Biochemist: The target is a DUF3168 domain-containing protein from Micromonosporaceae.

Target sequence: MIREHADAVLALLRAAPGTTALTVYDGAVAEDPVTGRSKPPPYALVYFADADPEEPDSRPLSARPARYVLRAYVHSVGLTATASRSVAERVRAALLNVRPTVAGRQCWPIRREDGQPPQRDDSTGSPVMDRVDVYRLESEPA

Starting minibinder sequence: MSPEEQARSVKRILRRLEREFLRFLRKNPGVSEENVKEQQKFIKKINKYQTRYVRLKREIRRERAQ

In silico complex, binder last:
């Protein structure tokens, strides 16, 4: 179930509006095969995790539709704070309030759970700016 | 331990891991190889416990349907 929903999110991100295609990585930044170093920004890096639906009462039991929840942890990475914010805005435009298509599922509009301002990452020797936003996708059987 | 007790325990671990992951992201900005490895470990662990939680909920439903 996670793969189908994650693929839908990745497809939305890769179609993000803008003058150039948004580089989107799933779980790992690509490395330059010659130098072995990570590819330079700008890009989005996404981690996916299943989450439990917030259910107010576990009773009565199985009369409810089987809800599914996916969280996407999206790093919006740029060489400057402005570039990082620009990536984050493209991510927001691609995901926020968008209803993805997943076969056999009825999806709700994607929501944003959390966001942070860009922060400097000096750890790699080539400083970058990194902003993390958390998006939530919910679905039920169609 | 009953499946219900196991499910509650797993849920507590999941909520803790989710909070710890967000805290890690706030305290360790960036996407260095070291940070990405640690983030991947968090995600793998969260997904492992979520899978176990889903299995336990299915088991509880089966037992109640008998």
């Amino acid at each position: 179930m996670i793969r189908e929903h994650a693929d839908a999110v990745l497809a939305l991100l890769r179609a993000a509006p803008g003058t150039t295609a948004l580089t989107v990585y799933d779980g790992a930044v690509a490395e330059d095969p010659v130098t072995g170093r990570s590819k330079p920004p700008p890009y989005a890096l996404v981690y996916f995790a299943d989450a439990d639906p917030e259910e107010p009462d576990s009773r009565p039991l199985s009369a409810r539709p089987a809800r599914y929840v996916l969280r996407a942890y999206v790093h919006s990475v740029g060489l400057t704070a402005t570039a990082s914010r620009s990536v984050a805005e493209r991510v927001r435009a691609a995901l926020l309030n968008v209803r993805p298509t997943v076969a056999g599922r009825q999806c709700w509009p994607i929501r944003r759970e959390d966001g942070q301002p860009p922060q400097r990452d000096d750890s790699t020797g080539s400083p970058v700016m990194d902003r993390v936003d958390v998006y939530r996708l919910e679905s039920e059987p169609a | 331990m009953s499946p219900e007790e196991q499910a509650r325990s797993v849920k507590r671990i999941l909520r803790r891991l989710e909070r710890e992951f967000l805290r890690f992201l706030r305290k360790n900005p960036g996407v260095s190889e070291e940070n990405v490895k640690e983030q991947q470990k968090f995600i793998k662990k969260i997904n492992k416990y979520q899978t176990r939680y889903v299995r336990l909920k299915r088991e509880i439903r089966r037992e109640r349907a008998q």

Structural biologist: The structures and binding outcomes here are all predictions, with no measurements behind them.

Biochemist: With the starting binder as the template, what does I46Q do in helix 2?

Structural biologist: Predicted affinity decreases. Isoleucine only grazes target A49 and D50, and glutamine similarly grazes A49 and Y73. Binder E18 also ends up near the like-charged target E113, which may contribute to the loss.

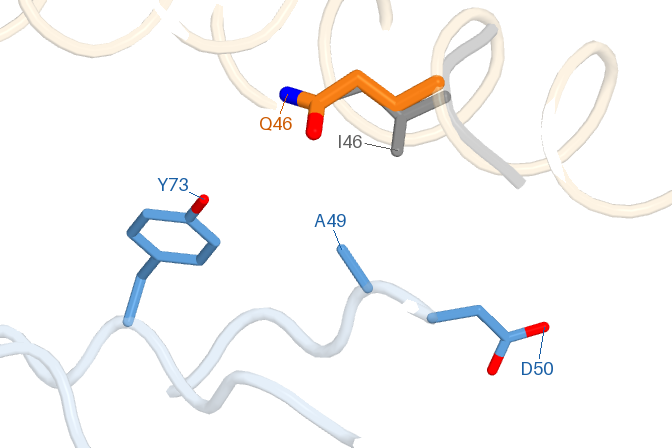
I46Q beside target A49, D50 and Y73, with the old side chain gray, the new one orange and target residues blue. Here and below, any dashes link polar atoms that lie close in one sampled model; the text counts only contacts that most of the models share.

Biochemist: What about V31W, in the loop between the helices?

Structural biologist: It is strongly disfavored by the calculation. Valine nestles against target Y43, L45, H75 and V77, while its backbone hydrogen-bonds to D121. The tryptophan design cannot be placed reliably, probably because the indole is too large for that pocket.

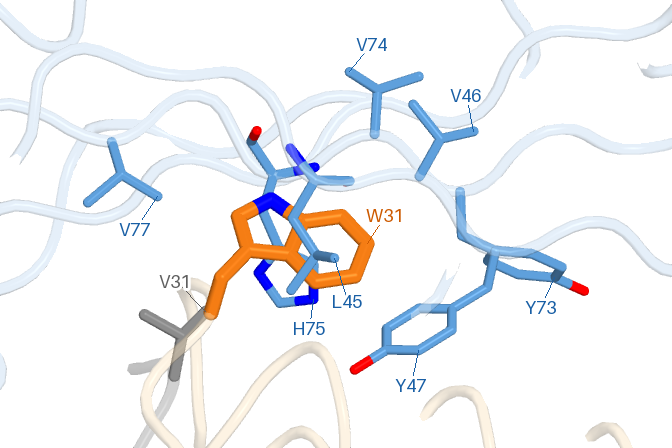
V31W laid onto the template's pose, near target L45, Y47, H75 and V77.

Biochemist: And P29H, in the same loop?

Structural biologist: The modelled interface deteriorates sharply. Histidine keeps proline's contact with target Q119 and adds a hydrogen bond to it. However, binder V31 loses target V77, and binder Q39 and N47 lose hydrogen bonds to target Y47 and F48, respectively. Proline's rigidity may help position those neighbors.

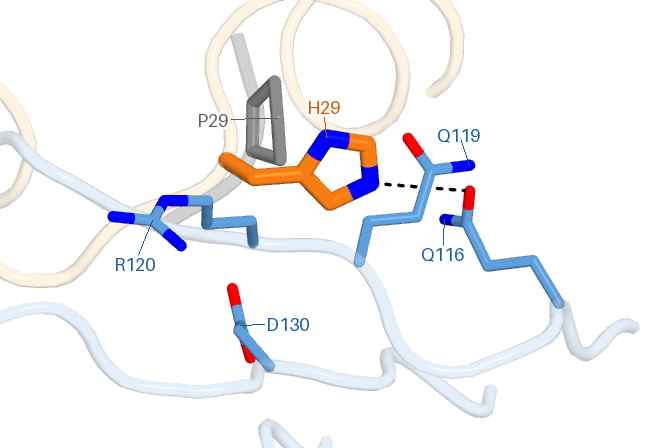
P29H with target Q116, Q119, R120 and D130.

Biochemist: How does K11T fare in helix 1?

Structural biologist: It is predicted to destabilize the complex. Lysine forms a salt bridge with target D52, whereas the short, neutral threonine makes no lasting contact. Binder Y53 gains a hydrogen bond to D52, apparently too little to compensate.

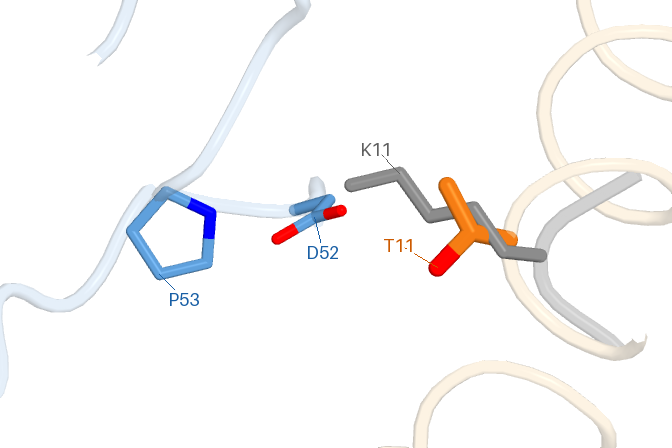
K11T with target D52 and P53.

Biochemist: What happens with G30D/S32D in the loop?

Structural biologist: Predicted affinity falls steeply. In the template, the G30 backbone hydrogen-bonds to target D130, and S32 brushes target D121, S123 and T124. The new design has no dependable placement. Repulsion from this acidic patch is plausible, as is loss of glycine's flexibility, but the two edits cannot be separated.

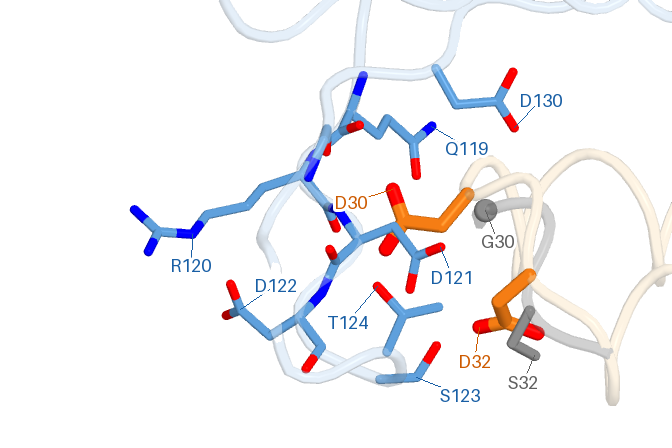
G30D/S32D laid onto the template's pose, near target D121, S123, T124 and D130.

Biochemist: And I43M, in helix 2?

Structural biologist: The calculation heavily disfavors it. Isoleucine rests against target Y47 and Y73, and with methionine the binding arrangement becomes uncertain. Both are hydrophobic, so the tyrosines may need isoleucine's compact, branched shape.

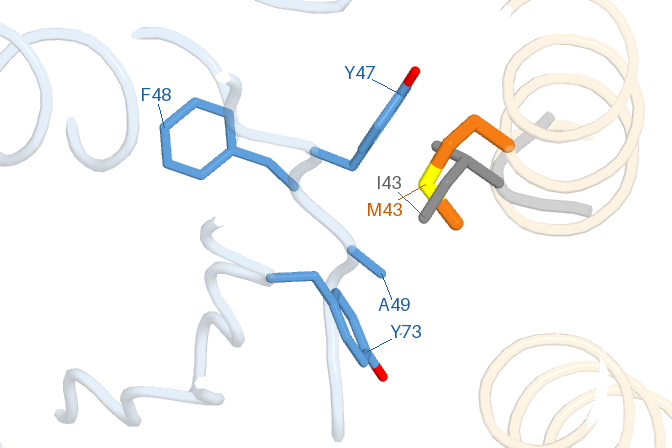
I43M with target Y47, F48, A49 and Y73.

Biochemist: What does the loop edit S32T do?

Structural biologist: The modelled interface deteriorates badly. Serine skims target D121, S123 and T124, while threonine sits against T124, and binder R61 gains contact with target L61. These added contacts don't explain the loss.

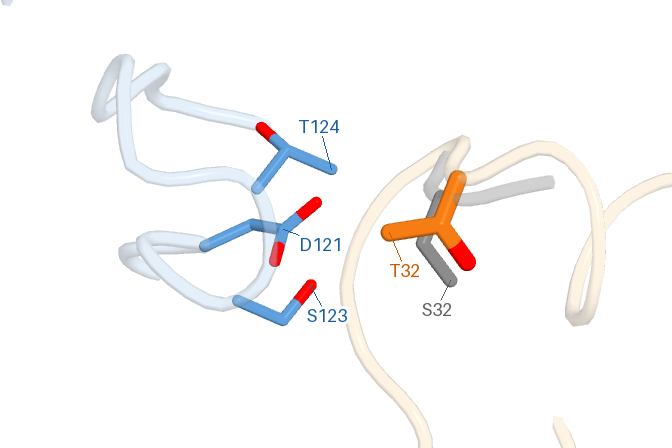
S32T with target D121, S123 and T124.

Biochemist: How about F21N/P29I, in helix 1 and the loop?

Structural biologist: The pair is predicted to destabilize the complex greatly. In the template, F21 lies against target Y73 and P29 against target Q119, but no trustworthy arrangement emerges after the edits. Lost aromatic packing, a looser loop or both could be responsible.

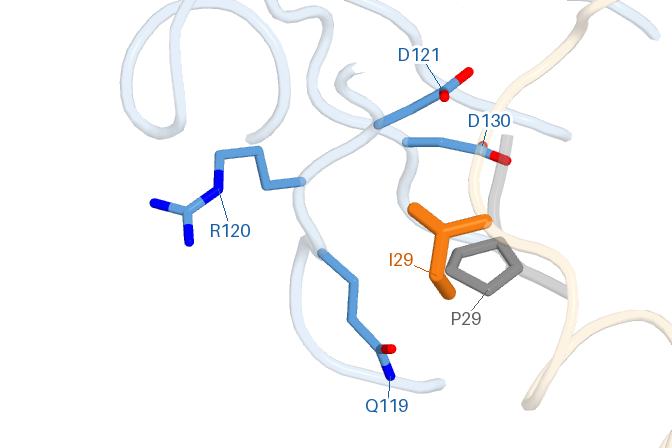
P29I with target Q119, R120, D121 and D130.

Biochemist: And K11L/F21M, both in helix 1?

Structural biologist: Predicted affinity decreases sharply, and the binder's position is unresolved. Leucine cannot reproduce the salt bridge to target D52, and methionine lacks the ring that meets target Y73. Either loss could matter.

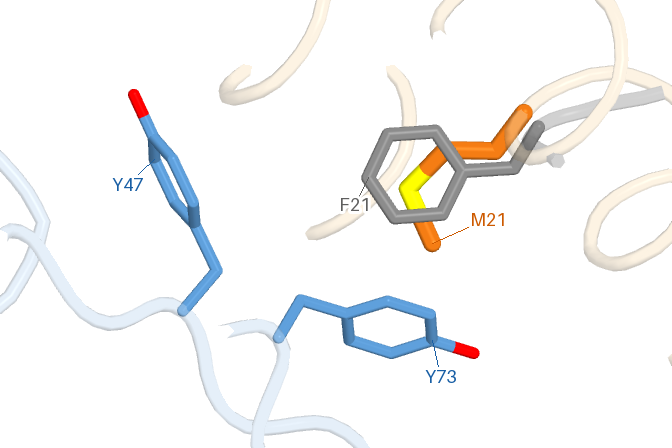
F21M with target Y47 and Y73.

Biochemist: What does Q39H do in helix 2?

Structural biologist: The modelled interface improves, and this design becomes the template. Glutamine hydrogen-bonds to target Y47 and H75 and leans on Y47. Histidine keeps both interactions with Y47 but drops the bond to H75. Its ring may fit the tyrosine better, though the contacts alone don't explain the gain.

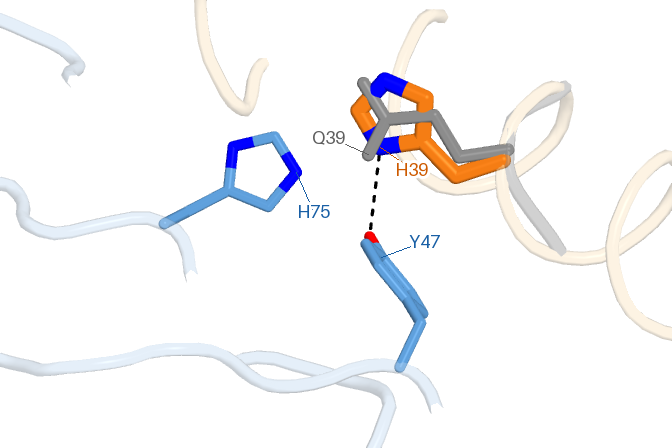
Q39H with target Y47 and H75.

Biochemist: And K27E, in helix 1?

Structural biologist: Predicted affinity increases, so E27 joins H39 in the template. Neither lysine nor glutamate contacts the target consistently. Any benefit is presumably indirect, perhaps through charge balance on this very basic helix.

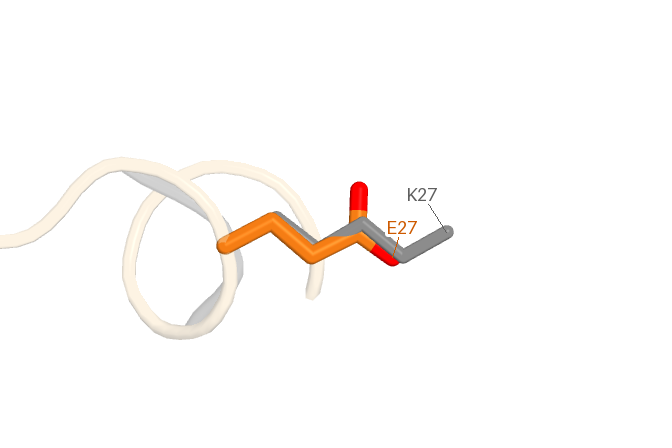
K27E, with no target residue close enough to be drawn.

Biochemist: What about Q50M/K57R in helix 2?

Structural biologist: Predicted affinity is essentially unchanged, and the template stays. Methionine keeps glutamine's contact with target A51 and D50, and replaces its hydrogen bond to D52 with packing. At binder position 57, glancing contacts with target D52 and L61 give way to a salt bridge with target E54. The edits may each be neutral, or may cancel.

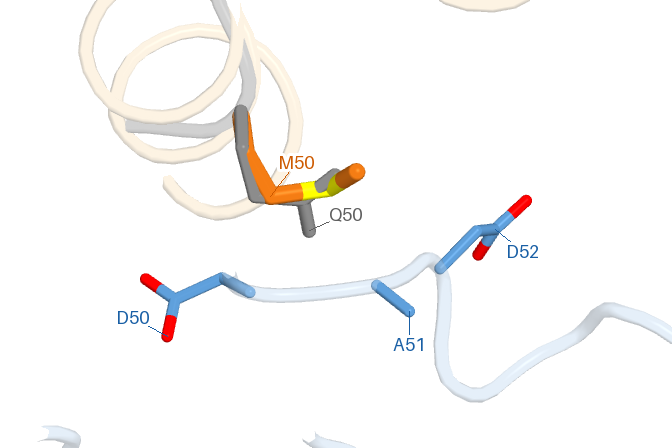
Q50M with target D50, A51 and D52.

Biochemist: How does H39S/Q50M fare, in the same helix?

Structural biologist: It is favored by the calculation, and both edits enter the template. Serine still touches target Y47, without histidine's hydrogen bond, and methionine again lies along target D50, A51 and D52. Binder V31 gains target V29 but loses its backbone bond to D121. A smaller residue at 39 may let the binder settle differently, although neither edit is seen alone.

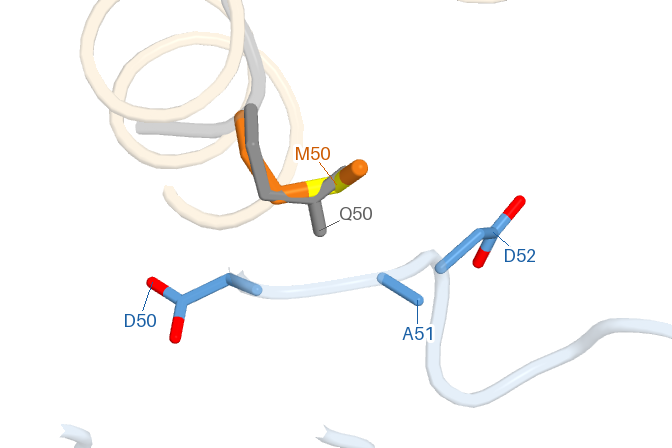
Q50M, from H39S/Q50M, with target D50, A51 and D52.

Biochemist: What happens with E18I in helix 1?

Structural biologist: The modelled interface deteriorates. Glutamate's salt bridge to target R71 is replaced by marginal contact with R71 and Y73. Binder V31 recovers its backbone bond to target D121, but the charge pair seems to be worth more.

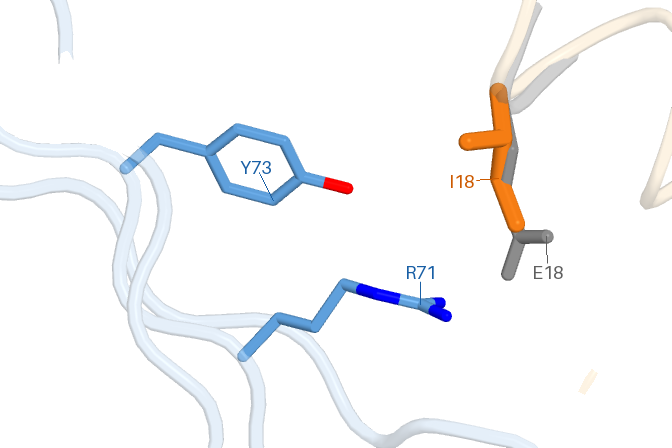
E18I with target R71 and Y73.

Biochemist: And V36W, early in helix 2?

Structural biologist: It is predicted to destabilize the complex severely. Valine lightly touches target G27, A28, L45 and Y47, and the tryptophan design finds no reliable docking position. Light contact apparently does not mean there is room for a large ring.

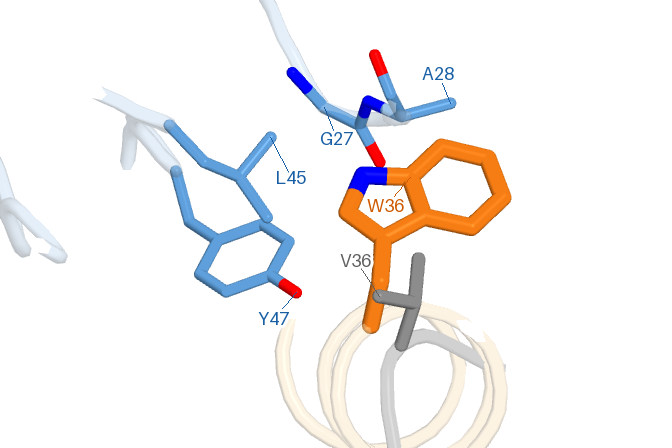
V36W laid onto the template's pose, near target G27, A28, L45 and Y47.

Biochemist: What does L22F do in helix 1?

Structural biologist: Predicted affinity decreases. Leucine presses against target Y73, whereas phenylalanine meets target D114 and V134 instead. Trading the tyrosine for a partly charged surface probably suits a hydrophobic side chain less well.

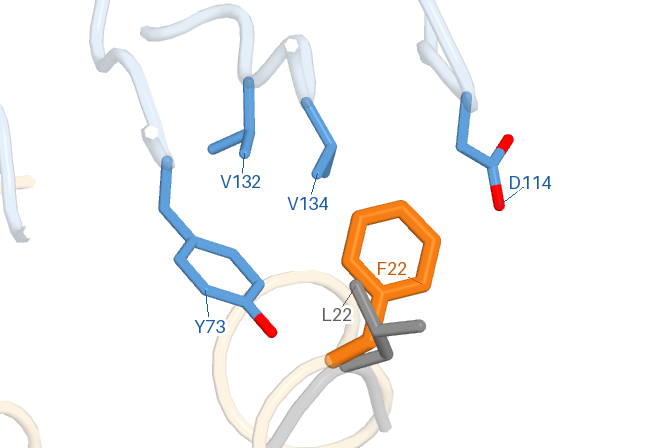
L22F with target Y73, D114, V132 and V134.

Biochemist: How about V36F in helix 2?

Structural biologist: The calculation strongly disfavors it. Where valine fits beside target G27, A28, L45 and Y47, phenylalanine leaves the placement uncertain. Together with the tryptophan result, that suggests a size limit.

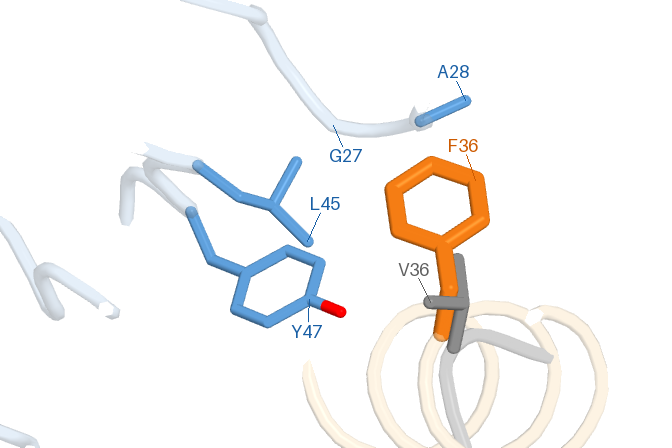
V36F laid onto the template's pose, near target G27, A28, L45 and Y47.

Biochemist: And G30H, in the loop?

Structural biologist: The modelled interface deteriorates greatly. Glycine's backbone bond to target D130 disappears, and histidine finds no stable partner. Binder P29 loses target Q119 and binder V31 loses target Y43, suggesting a displaced loop. New contacts from binder F21 to target Y47 and binder L25 to target V132 don't make up for it.

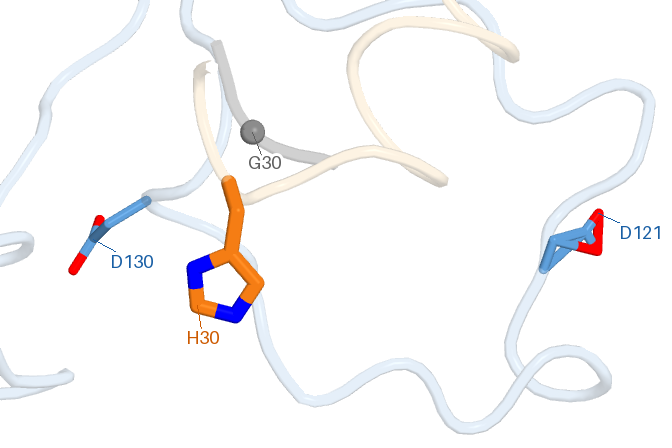
G30H with target D121 and D130.

Biochemist: What about G30Y?

Structural biologist: Predicted affinity drops a long way. Tyrosine also loses the bond to target D130 and only grazes S126. Binder L25 gains target Y73 and V132, but binder L22 loses Y73 and binder V31 loses target V29. The loop probably depends on glycine's small size or backbone freedom.

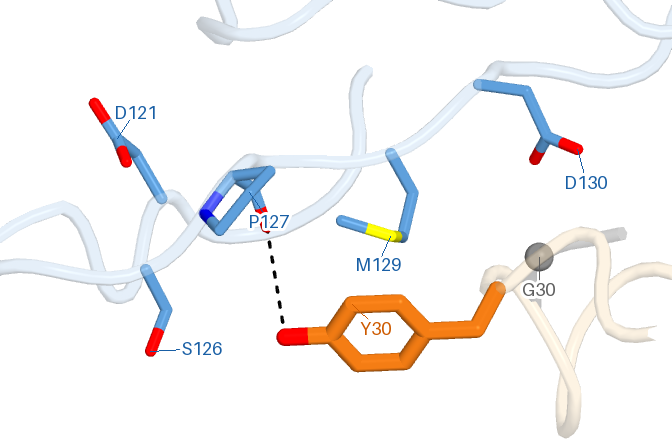
G30Y with target D121, S126, P127, M129 and D130.

Biochemist: Which design is best overall?

Structural biologist: The one carrying K27E/Q39S/Q50M relative to the start. Its predicted affinity is far higher than the starting binder's, and its interface is modelled with confidence.

Final sequence: MSPEEQARSVKRILRRLEREFLRFLRENPGVSEENVKESQKFIKKINKYMTRYVRLKREIRRERAQ

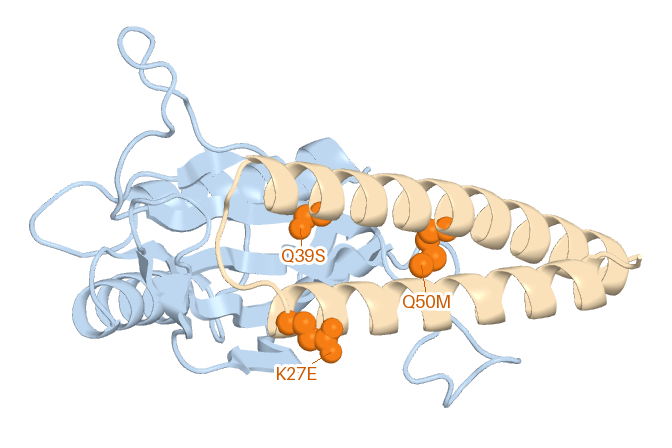
The final complex, with the target pale blue, the binder pale orange and the side chains of K27E/Q39S/Q50M as orange spheres.

Biochemist: So what does this target want from a binder?

Structural biologist: The predictions favor a closely fitted hydrophobic center on the target's strands. Binder F21 and L22 meet target Y73, branched I43 spans target Y47, F48 and Y73, and small V31 sits among target V29, Y43, L45, H75 and V77. The binder's loop does best with proline at 29, serine at 32 and glycine at 30, whose backbone bonds to target D130.

Around that center, they favor complementary charges, with binder K11 facing target D52 and binder E18 facing target R71. Binder Q40 and N47 hydrogen-bond to the target's backbone, though no edit tests them. Serine at binder position 39 and methionine at 50 are favored as a pair, and glutamate is favored at 27, away from the interface.

The calculations argue against large rings at binder positions 30, 31 and 36, a pair of acidic residues in the loop, and removal of either salt bridge. Even conservative edits such as I43M, L22F and S32T lower predicted affinity, so side-chain shape appears to matter alongside chemical class.